Student: How can a small protein grip an exposed strand edge, with backbone groups that need hydrogen-bond partners, beside a helix that mixes greasy and charged side chains? That is the problem on this bacterial molybdenum cofactor carrier.

The target sequence is: MRTLARVISGGQTGVDQAALWAARDCGLAIGGWCPPGRGCDSGVIPLEFPLQETEHERSPDAPDVPRSQRTEWNVRDSDATLVIRSGKASHSDAATEEAATEEEPDLGTDWAVQCAARYERPLQVCDVGDPNAKEKIQQWLAGLPIRTLNVAGPGESTAPGIGRRAYELLRRVFEESDKRREGNGR

The starting minibinder is: MVRIRVQRAGDGRLEALVVIEDDNGRAHAALLPVDADDDDPDDDVRRRLRRKGRRYARERLAR

Tutor: None of these binders has been made or assayed; structures and outcomes alike are computed. Initially, the binder's third strand pairs with the target's edge, Gly25 with Val125 and Ala27 with Leu123. Its sheet also meets the target helix carrying Asp110, Val113, Gln114, Ala117 and Arg118.

Student: What does E21A/A29T do?

Tutor: It is expected to hurt. In the starting design, our baseline, binder Glu21 forms a salt bridge with target Arg85 and rests against Val125, while binder Ala29 grazes Val113, Ala117 and Leu123. The mutant has no reliable placement. Lost charge pairing or crowding by threonine could be responsible.

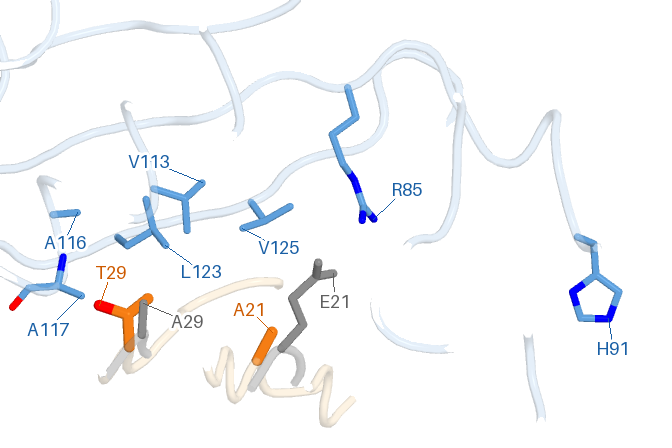
E21A/A29T near target Arg85, Val113, Ala117, Leu123 and Val125, with old side chains gray, new ones orange and target residues blue. Throughout, dashed lines are the polar contacts of just the one model drawn; a bond that most other predictions lack is treated as absent in the text.

Student: And L31M, on the third strand?

Tutor: The predicted effect is neutral, so the baseline stays. Leucine lies against target Arg118, whereas the flexible methionine reaches Gln114, apparently an even trade along the helix.

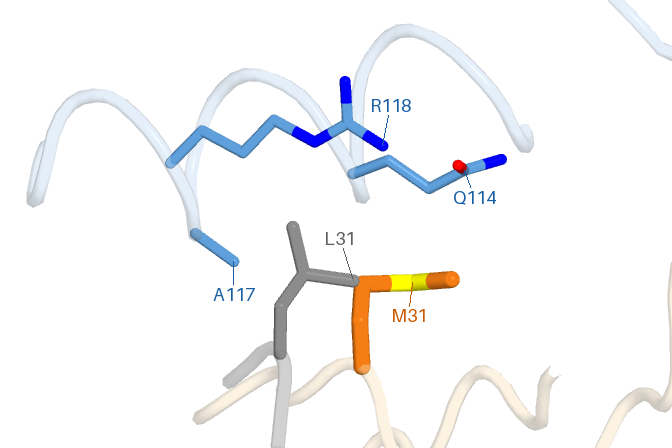
L31M beside target Gln114, Ala117 and Arg118.

Student: What about A29F?

Tutor: The calculation disfavors it. Alanine's light touch on the target gives way to an uncertain binding arrangement. With only one mutation involved, I infer that the gap between helix and strand is too narrow for a ring.

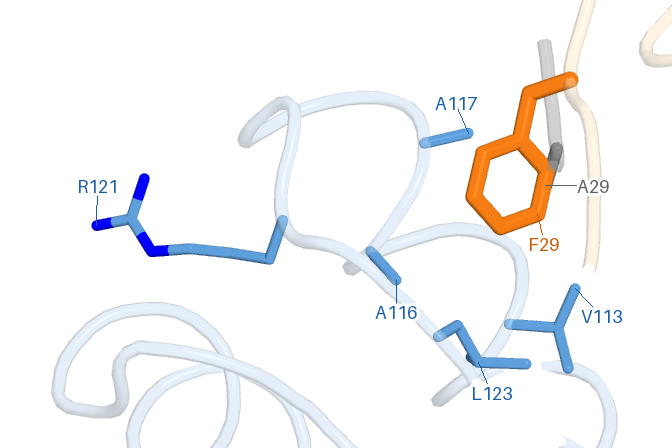
A29F among target Val113, Ala117 and Leu123.

Student: How does R5L fare, on the first strand?

Tutor: Predicted binding is essentially unchanged, and we keep arginine. Leucine only brushes target Asp110, losing the salt bridge, and binder Gln7 loses its hydrogen bond to Gln114. However, binder Arg3 now pairs with Asp110, which may compensate.

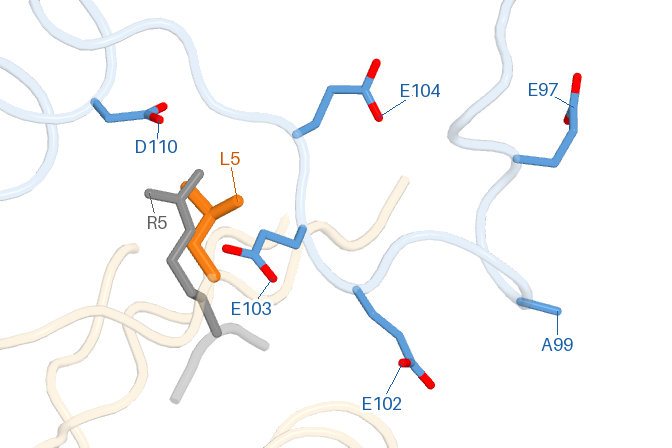
R5L near target Glu104 and Asp110.

Student: What comes of G10A/L31I?

Tutor: This pair is predicted to stabilize the complex and becomes the baseline. Binder Gly10, in a loop, had no lasting contact, but alanine sits against target Asp61. Ile31 trades Arg118 for Gln114. Methionine made that trade without benefit, which hints at the new methyl group, though this trial cannot separate the mutations.

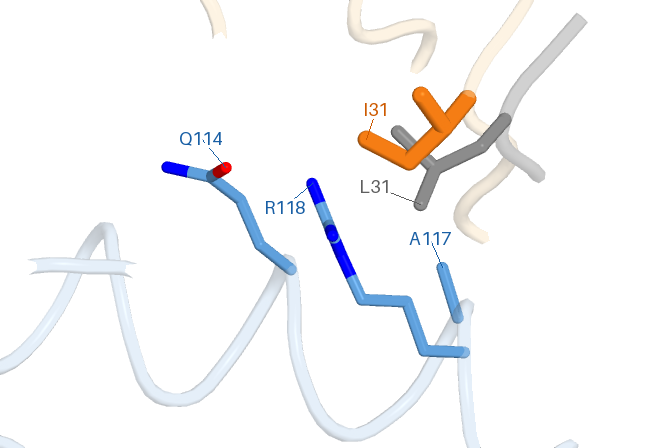
L31I beside target Gln114, Ala117 and Arg118.

Student: And L17F/A36S?

Tutor: It is predicted to boost binding greatly, and both mutations carry forward. On the binder's second strand, Leu17 touched only target Gln114; phenylalanine covers Val113 too, although Ile31 loses its Gln114 contact. Loop position 36 makes no persistent contact with either side chain. The ring, burying more nonpolar surface, is the likelier contributor.

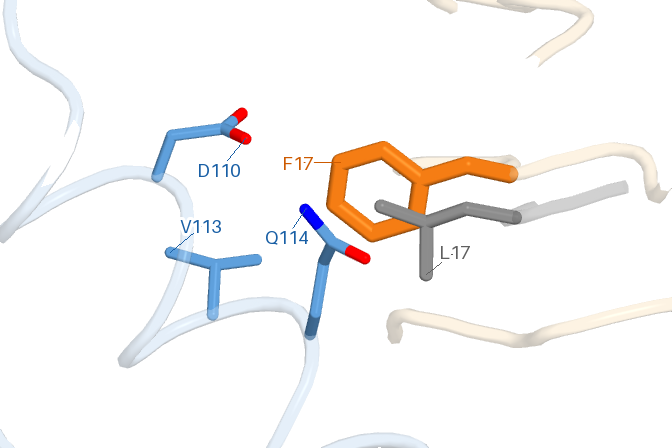
L17F beside target Asp110, Val113 and Gln114.

Student: What happens with A10V/F17L?

Tutor: The predicted effect is negative. Valine meets target Asp61 just as alanine did, while leucine keeps Gln114 but gives up Val113. Binder Ile31 picks up Ala117, apparently not enough. I suspect the missing ring, but valine may contribute.

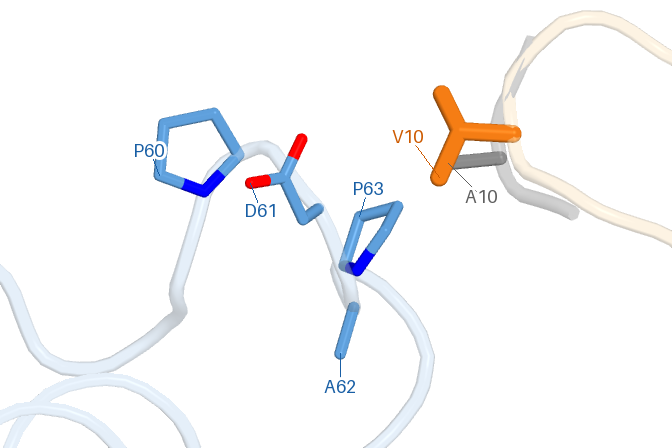
A10V by target Pro60, Asp61, Ala62 and Pro63.

Student: How about A29Y?

Tutor: That is expected to hurt badly. Baseline Ala29 nestles against target Ala117, whereas the tyrosine variant cannot be placed with confidence. As with phenylalanine, the ring probably holds the two surfaces apart.

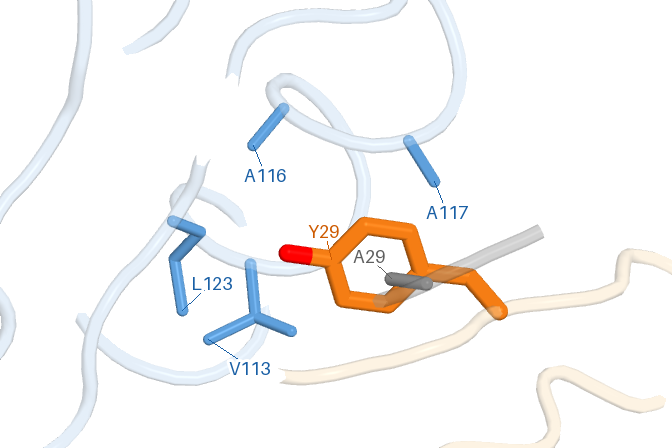
A29Y among target Val113, Ala117 and Leu123.

Student: What does R60Y do, in the binder's helix?

Tutor: The calculation favors it, so it joins the baseline. Neither arginine nor tyrosine makes a sustained contact with the target, so the contacts leave this gain unexplained.

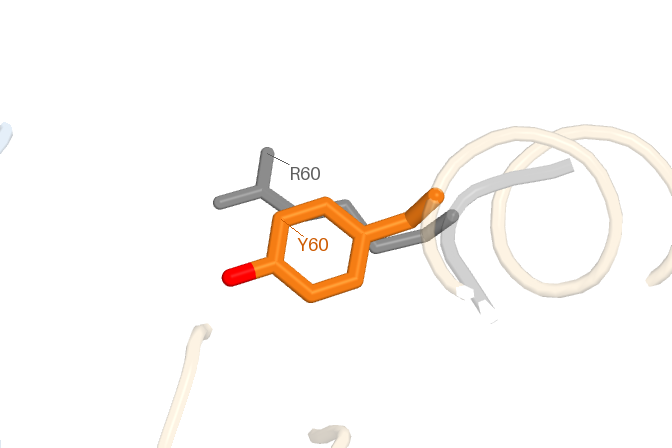
R60Y, with no target residue close enough to be drawn.

Student: And A27K/A30L?

Tutor: Together they are predicted to destabilize the complex severely. Binder Ala27 both hydrogen-bonds through its backbone to target Leu123 and presses against it, while Ala30 skims Ala117. The mutant's position is unresolved. A long, charged lysine may disrupt the strand pairing, though leucine's bulk could also matter.

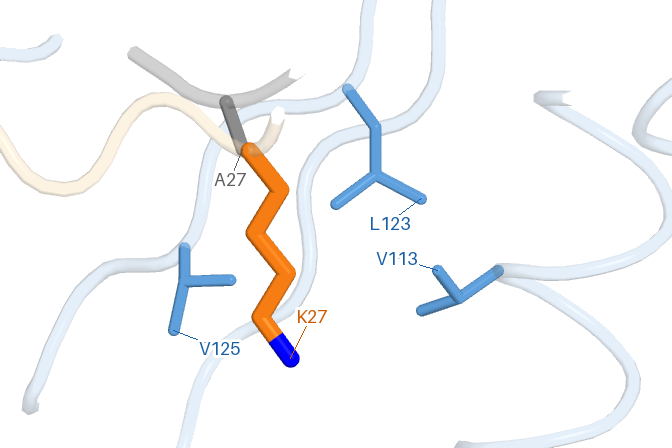
A27K near target Val113, Leu123 and Val125.

Student: What is the outcome of F17P/R26L?

Tutor: The predicted effect is strongly negative. Proline retains target Gln114 but loses Val113, and lacks the backbone NH that a strand normally uses. Binder Arg26 lay against Trp140; leucine instead makes a backbone hydrogen bond to Gln124. New contacts from binder Arg5, Val19 and Ile31 to Pro105, Val113 and Gln114, respectively, seem unable to compensate. Either mutation could be costly.

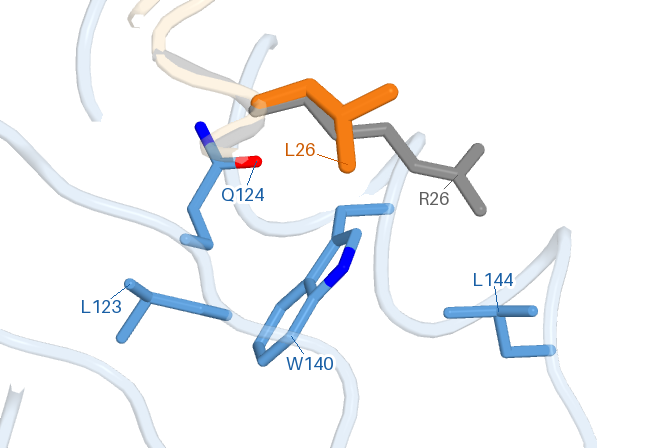
R26L near target Leu123, Gln124, Trp140 and Leu144.

Student: What about Q7R/A29V?

Tutor: It is heavily disfavored by the calculation. In the baseline, Gln7 hydrogen-bonds to target Gln114 and Ala29 fits against Ala117; afterward, no dependable arrangement emerges. Branched valine may crowd position 29, but arginine's contribution is unknown.

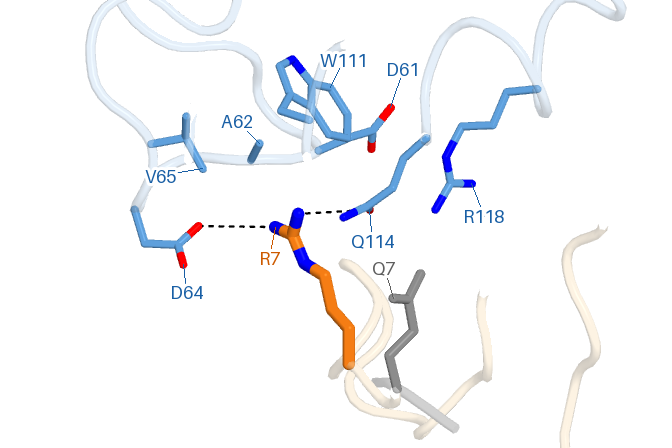
Q7R near target Asp61, Trp111, Gln114 and Arg118.

Student: How does A10R/E21N turn out?

Tutor: It is predicted to diminish binding sharply. Arginine only skims target Pro60 and Asp61, forming no salt bridge where alanine had packed. Neutral Asn21 loses the Arg85 bridge and most of its contact with Val125. Both sites loosen, so neither can take all the blame.

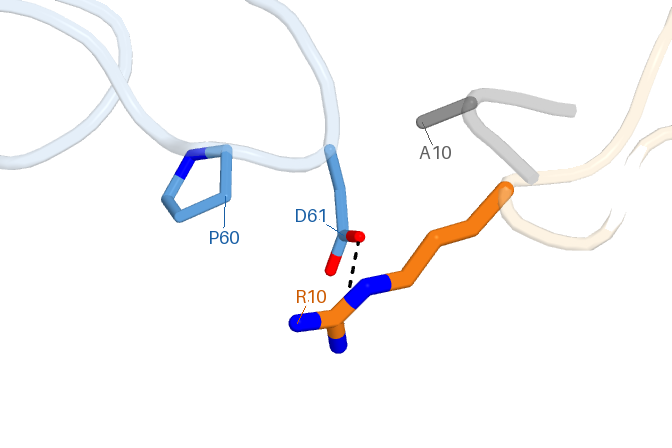
A10R beside target Pro60 and Asp61.

Student: And R5T/A29V?

Tutor: A large loss of binding is predicted. The baseline pairs Arg5 with target Asp110 and Ala29 with Ala117, but this variant has no trustworthy fit. Since replacing Arg5 with leucine was tolerated earlier, valine is the stronger suspect, although threonine need not behave like leucine.

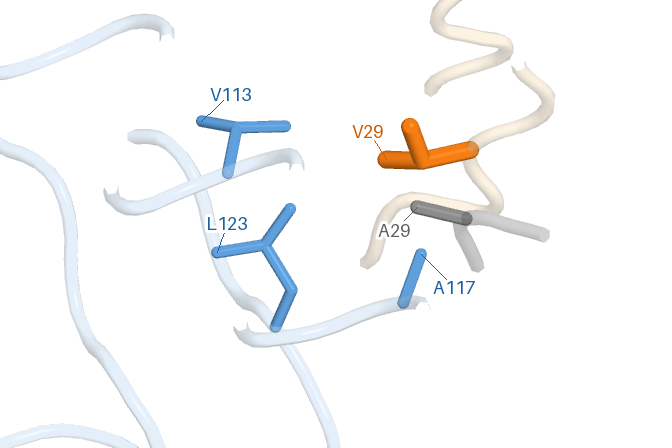
A29V among target Val113, Ala117 and Leu123.

Student: What does F17L do alone?

Tutor: It is expected to hurt. Leucine holds target Gln114 but loses Val113, the binder shifts, and Ile31 gains a Gln114 contact. Because Ser36 and Ala10 remain, this isolates the advantage of phenylalanine, plausibly its wider coverage of the helix.

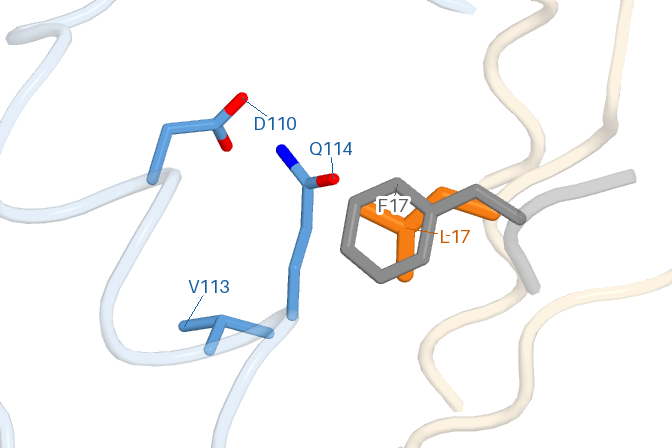
F17L beside target Asp110, Val113 and Gln114.

Student: So which design is best overall?

Tutor: The one carrying G10A/L17F/L31I/A36S/R60Y, which is predicted to bind far better than the start. Its confidently modelled interface also has binder Glu15 forming a salt bridge with target Arg118, and Ile31 resting on that same arginine.

Its sequence is: MVRIRVQRAADGRLEAFVVIEDDNGRAHAAILPVDSDDDDPDDDVRRRLRRKGRRYAREYLAR

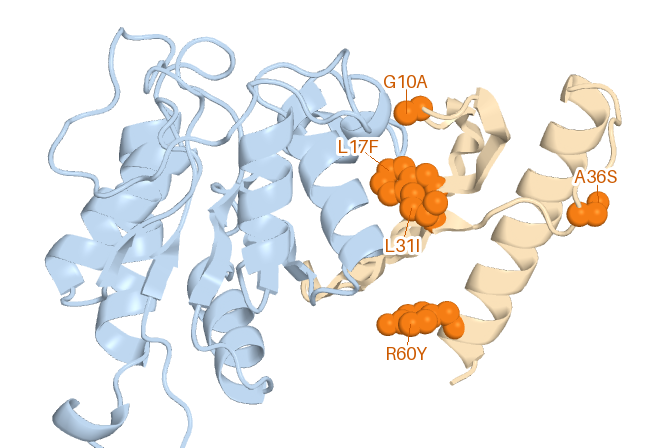
The final complex, with the target pale blue, the binder pale orange and side chains that differ from the start as orange spheres.

Student: What does this target want from a binder?

Tutor: The predictions favor backbone pairing from binder positions 25 and 27 to target Val125 and Leu123, with phenylalanine at 17 covering Val113 and Gln114. They favor alanine at 29, where every variant with a larger residue fared worse, and tyrosine at 60, for unclear reasons.

On weaker evidence from paired mutations, they favor small side chains at binder positions 10, 27 and 30, Glu21 opposite target Arg85, Gln7 opposite Gln114, and Arg26 against Trp140. Positions 5 and 31 appear more forgiving. The predictions chiefly argue against shrinking Phe17 or adding bulk where the binder's third strand lies close to the target.